# A nanobody against a response regulator receiver protein

The starting design is a nanobody (VHH) that sits against a response regulator receiver protein from Desulfovibrionaceae, possibly one domain of a longer protein.

Target sequence: MKIMIVEKDLEFREHLALRLESAGLTVSESGNLQEAEKLARKSNSELDCVVLGLSGFGRSSLEFMENISTAVPELKVVLINRHNKIPLSIEAMNLGACAEISVPVDIAALAKTLHRCCSGCADKEH

Starting nanobody: QVQLQESGGGLVQAGGSLRLSCAASGSTSSIRAVGWYRQAPGKEREQVAGINRNGYTYYADSVKGRFTISRDNDTVYLQMNSLKPEDTAVYYCAAMLQLPPGRGGSYPYWGQGTQVTVSS

Structure prediction before any mutation:
């Protein structure tokens, strides 16, 4: 499973990436929405999920979600809402975010959510 | 409730042009984006271009600079210039609908397809 963490806070992002890699995921990072969009649009990126930090980007995260869903419609988005921005979170869920994870991040729970959202396009059972 | 009607396909010589149309009707307010996809025999369906209601556009690398997607009300167009035999495929328009909150992602609603054949 390939994921990209899109989060403005460098220390939080790097720590999260290391923990998810230790859980067996292939992880890339971006601190910038424009860069993240370009990376997600590349034909050979093969990303399954984006983990999107809402708090650092504010409302620009909504435009980002609309644009990447147009370019990469099968790409799933899981939110991290570090500062409990409830109105922003509601709007992001209405744009099709699969789930939202609260802080402090439980890596086992996040990994389970990522497997559910991002590999669940096919039936999980035979 | 959303219905998509494609038109504009046909036979054209290499180097020629075609303009595809996708007219949406019904509950069109639920459409977040419209895309064009294509499928050649024996190959997987691939996204060619897309446009959202904010005017953002996407193009696959294989068609960038040759194809232009545009929107006029509930009709989306794909202008295809400098066509190559490799562009031969069935072209589908797809509407990406708003999903209920908590369901994850969105899924396209598909048109019936229109054949594009580019002869050498």

Residues are numbered sequentially along each chain, not by an antibody scheme. Every structure and binding effect here is computed rather than measured.

The nanobody gathers around the target's helical T70, which meets binder residues A33, Q47, N52, Y56 and M96. In CDR2, N52 hydrogen-bonds to the target's N67, N54 to E66, and Y56 to E37 and R41, while Y58 rests against A71. In CDR3, M96 lies across the target's S69, T70 and P73, and G105 forms a backbone hydrogen bond with the target's G96. Framework K64 sits near the target's like-charged R41.

Each candidate makes one mutation in the baseline, the best design so far.

## Y56T

What happens when the binder's Y56 in CDR2 becomes threonine? Predicted binding is much weaker. The tyrosine hydrogen-bonds to the target's E37 and R41 and lies against E37, N67 and T70, whereas the candidate cannot be placed reliably. Threonine keeps a hydroxyl, but probably lacks the reach and broad surface to do both jobs.

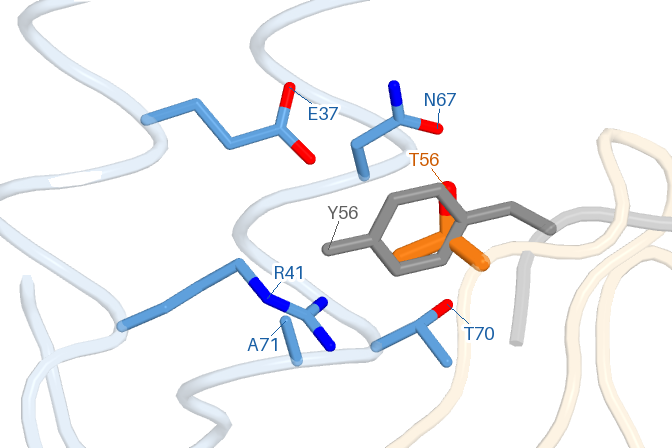
Y56T beside target E37, R41, N67, T70 and A71, with the old side chain gray, the new one orange and target residues blue. Each close-up shows one of several predicted models, with close polar atoms joined by dashes; some don't hold up in repeat predictions, and the text doesn't count them.

## G50F

How does phenylalanine fare in place of G50 in CDR2? It makes predicted binding far weaker. The glycine only grazes the target's T70, and with the ring added no dependable binding arrangement emerges. A likely reading is that the gap here is too tight for a large side chain.

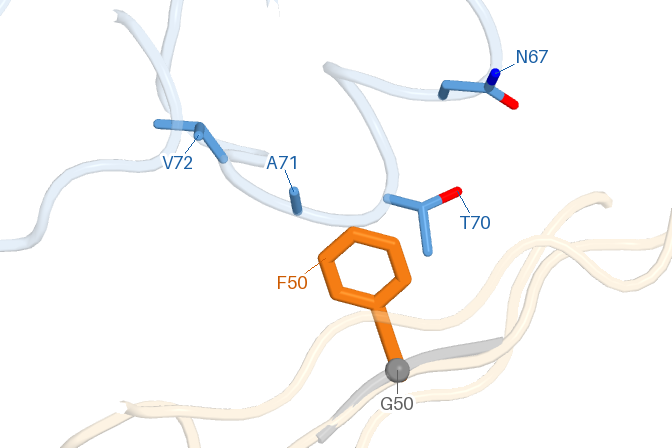
G50F laid onto the baseline's pose, with target N67, T70, A71 and V72.

## M96S

What does M96S do in CDR3? Predicted binding weakens. The binder's methionine spreads over the target's S69, T70 and P73, while the serine candidate's position is uncertain. Short, polar serine presumably cannot replace that flexible, nonpolar surface.

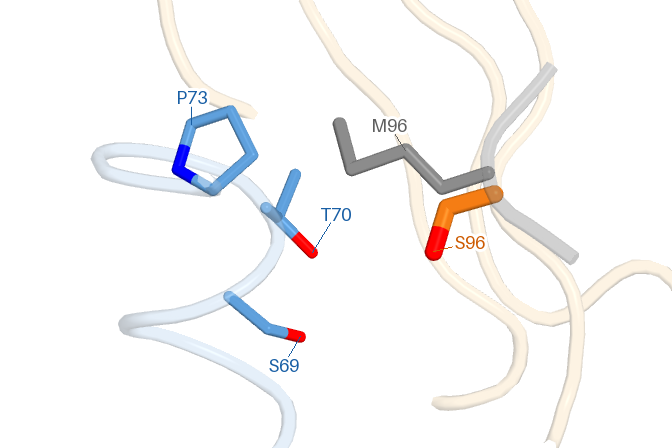
M96S with target S69, T70 and P73.

## Y56D

What if the binder's Y56 becomes aspartate? Predicted binding is far weaker, and the model finds no trustworthy placement. Aspartate could in principle pair with the target's R41, but it would also bring negative charge toward E37. Like threonine, it is short and has no ring to lay against N67 and T70, which may be the shared problem.

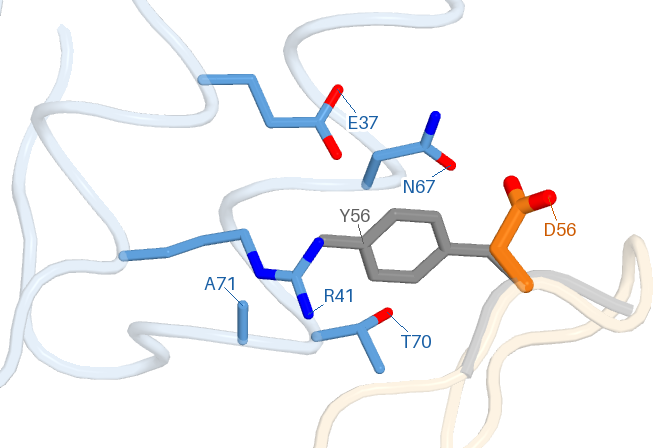
Y56D laid onto the baseline's pose, with target E37, R41, N67, T70 and A71.

## G50W

And tryptophan at the binder's position 50? The result is much weaker predicted binding. Glycine's light touch on the target's T70 gives way to a complex that cannot be modelled with confidence. Both aromatic replacements point to crowding, though neither tells us whether a small side chain would fit.

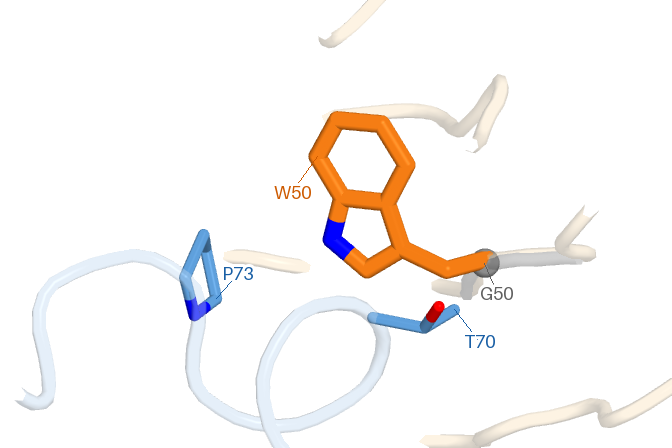
G50W laid onto the baseline's pose, with target T70 and P73.

## G105P

What follows from putting proline at G105 in CDR3? Predicted binding is stronger, and G105P enters the baseline. Glycine's backbone hydrogen bond to the target's G96 is replaced by a ring nestled against S69, P73 and G96.

Elsewhere, binder R32 gains a hydrogen bond to the target's L95 backbone, and binder Y107 bonds to the T70 backbone and leans on P73. Binder N54 loses its bond to E66. Proline restricts the backbone, so it may hold the loop in a shape that supports these new contacts.

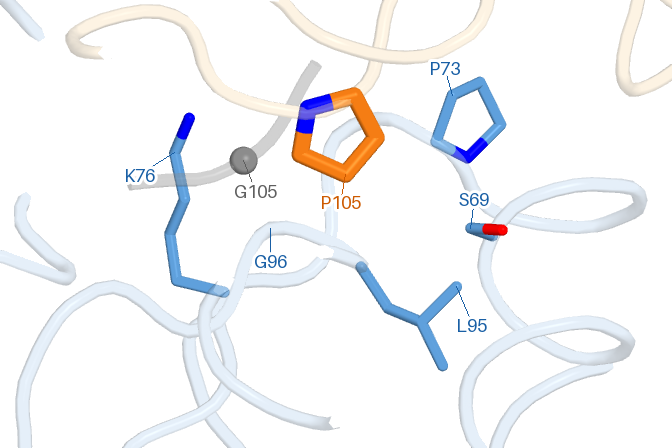
G105P with target S69, P73, K76, L95 and G96.

## G104A

How does alanine at neighboring G104 change things? It strengthens predicted binding, so G104A is carried forward. The glycine has no consistent target contact, and alanine just brushes the target's G96. So small a contact explains little, but the methyl group may also steady the loop.

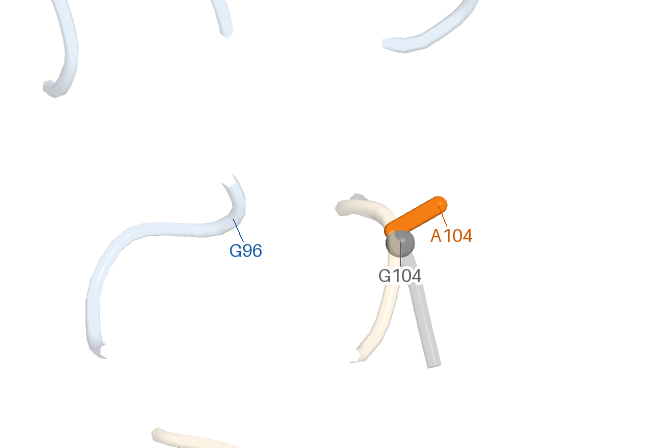
G104A with target G96.

## M96Q

What does glutamine do in place of the binder's M96? Predicted binding becomes much weaker. In this baseline, methionine rests against the target's S69. Glutamine keeps that contact and adds hydrogen bonds to both the side chain and backbone of S69, while binder N54 regains its bond to E66.

Extra hydrogen bonds are therefore no guarantee. Taken with serine, this suggests that the position prefers a nonpolar side chain, perhaps because polar groups must give up water to sit here.

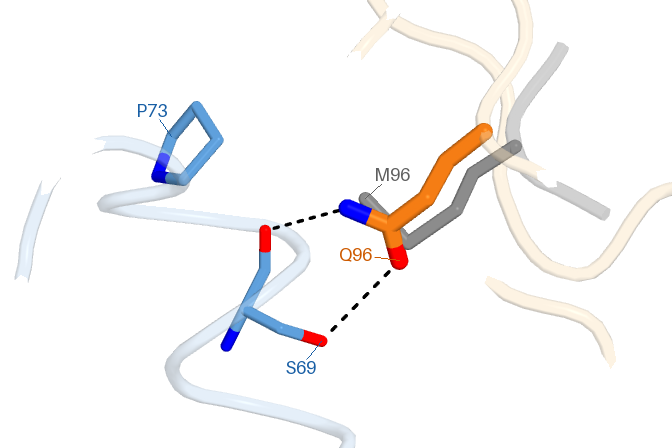
M96Q with target S69 and P73.

## Y107T

What is the effect of Y107T in CDR3? Far weaker binding is predicted. The tyrosine hydrogen-bonds to the target's T70 backbone and presses against P73, but with threonine the nanobody has no reliable placement. The shorter side chain probably cannot span the two sites.

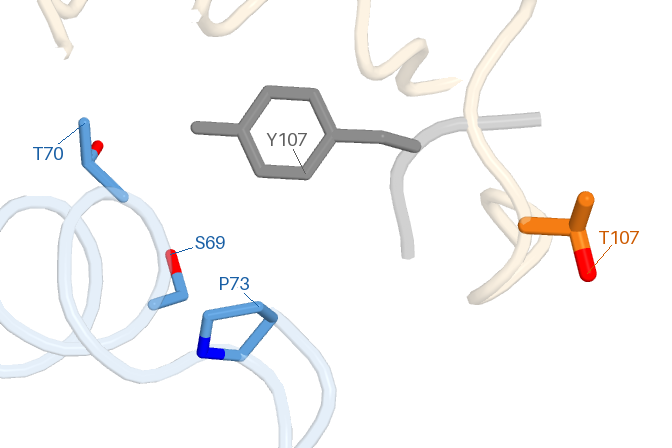
Y107T laid onto the baseline's pose, with target S69, T70 and P73.

## G102F

What comes of phenylalanine at G102 in CDR3? Predicted binding is essentially unchanged, and the baseline keeps glycine. Where glycine skims the target's M93 and A97, the ring settles against M93, C98 and A99. However, binder R32 loses a salt bridge with the target's E66, and the gain and loss may cancel.

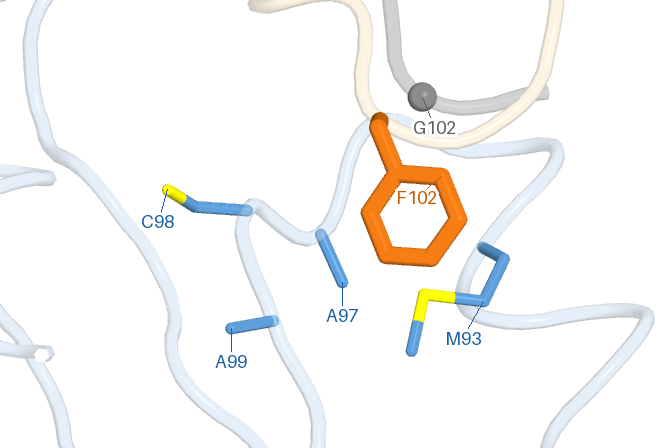
G102F with target M93, A97, C98 and A99.

## Y107W

How does tryptophan compare with tyrosine at the binder's position 107? It gives weaker predicted binding. The larger ring still meets the target's P73, and binder P101 gains contact with N94, but the hydrogen bond to the T70 backbone disappears. Together with threonine, this suggests that the site wants both a ring and a hydroxyl at tyrosine's reach.

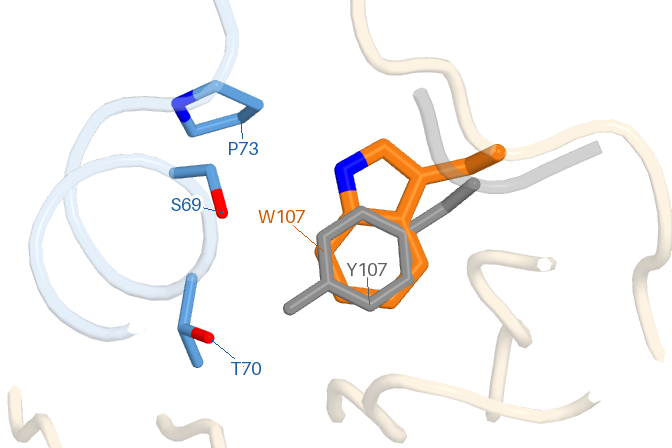
Y107W with target S69, T70 and P73.

## I51Y

What happens with tyrosine at I51 in CDR2? Predicted binding stays about the same, so isoleucine remains. Both residues make only glancing contact with the target's T70. The side chain probably points away from the interface, which would explain why added bulk matters so little beside position 50.

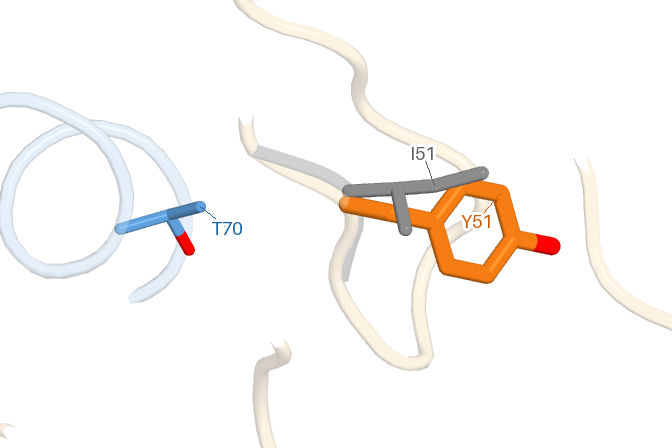
I51Y with target T70.

## P100G

What if P100 in CDR3 becomes glycine? Predicted binding grows stronger, and the baseline takes on P100G. Proline has no lasting target contact, while glycine lightly touches the target's N94. That hardly accounts for the gain. A freer backbone may let this stretch of loop settle closer to the target.

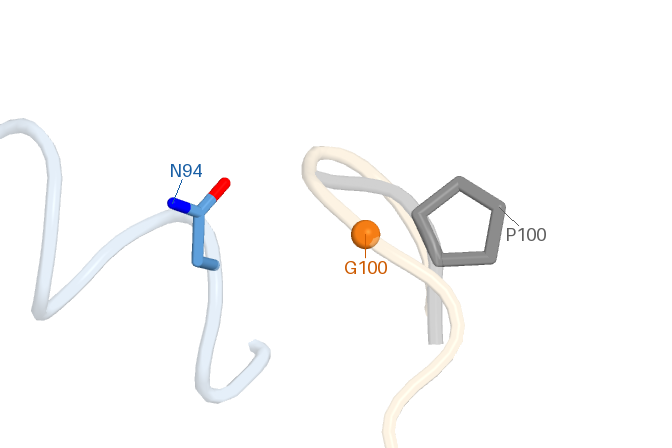
P100G with target N94.

## P108A

How does alanine do at P108 in CDR3? Stronger binding is predicted, and P108A is kept. Neither residue holds a contact with the target, yet binder P101 now rests against N94 and binder G102 forms a backbone hydrogen bond with M93. The effect appears indirect, with the removal of proline allowing the loop to adjust.

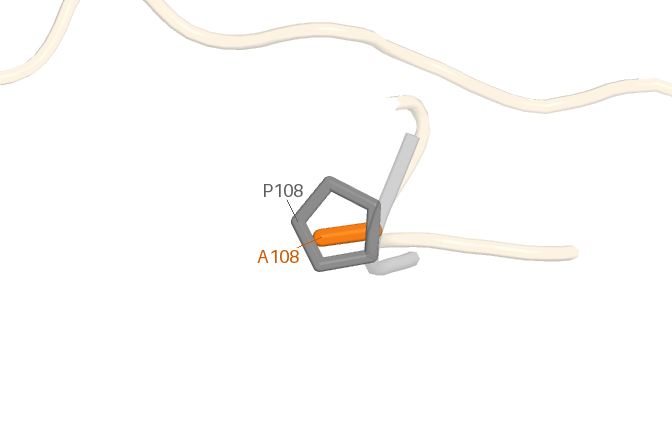
P108A, with no target residue close enough to be drawn.

## P105N

What does asparagine do in place of the binder's P105? Predicted binding is weaker. Asparagine keeps the contact with the target's S69 and hydrogen-bonds to the L95 backbone, but gives up proline's contact with G96. Binder R32 loses its own bond to L95, and P101 shifts from the target's N94 to M93. As in the comparison with glycine, proline's rigid ring seems to organize the surrounding contacts better.

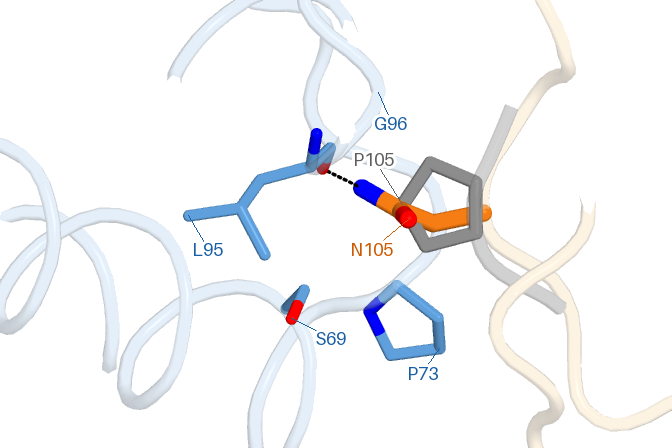
P105N with target S69, P73, L95 and G96.

## The resulting design

The best design combines G105P, G104A, P100G and P108A, all in CDR3. Its predicted binding is much stronger than the start's, and its interface is modelled with confidence.

Final nanobody: QVQLQESGGGLVQAGGSLRLSCAASGSTSSIRAVGWYRQAPGKEREQVAGINRNGYTYYADSVKGRFTISRDNDTVYLQMNSLKPEDTAVYYCAAMLQLGPGRAPSYAYWGQGTQVTVSS

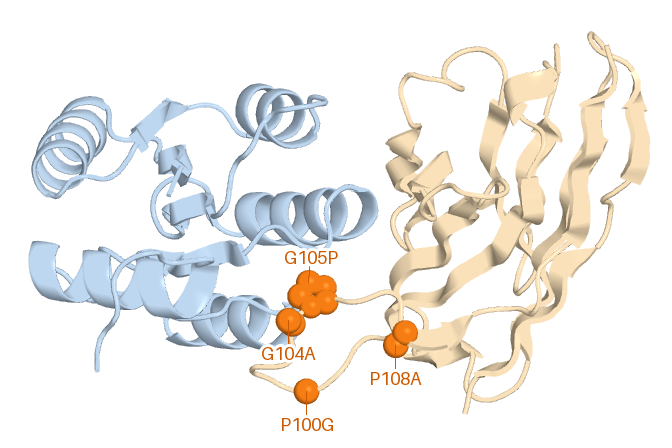
The whole final complex, with the target pale blue, the binder pale orange and side chains that differ from the start as orange spheres.

## What this target wants from a binder

The predictions favor a close fit around the target's S69 and T70, carried by three binder side chains. Position 56 favors tyrosine, bonding to E37 and R41 while covering N67 and T70. Position 107 favors tyrosine too, joining the T70 backbone to P73. Position 96 favors nonpolar methionine against S69.

Binder R32 adds hydrogen bonds to the target's S69 and L95, N52 bonds to N67 and T70, and R53 forms a salt bridge with E66, although none of these positions is tested by mutation.

Along the target's M93 to G96, where binder Q98, P101, G102 and P105 make contact, loop shape appears to matter most. The predictions favor proline at binder position 105, alanine at 104 and 108, and glycine at 100, so rigidity is best judged position by position.

They disfavor large aromatics at binder position 50, short polar residues at 56, serine or glutamine at 96, asparagine at 105, and threonine or tryptophan at 107. Aromatic bulk at 51 or 102 brings no predicted benefit.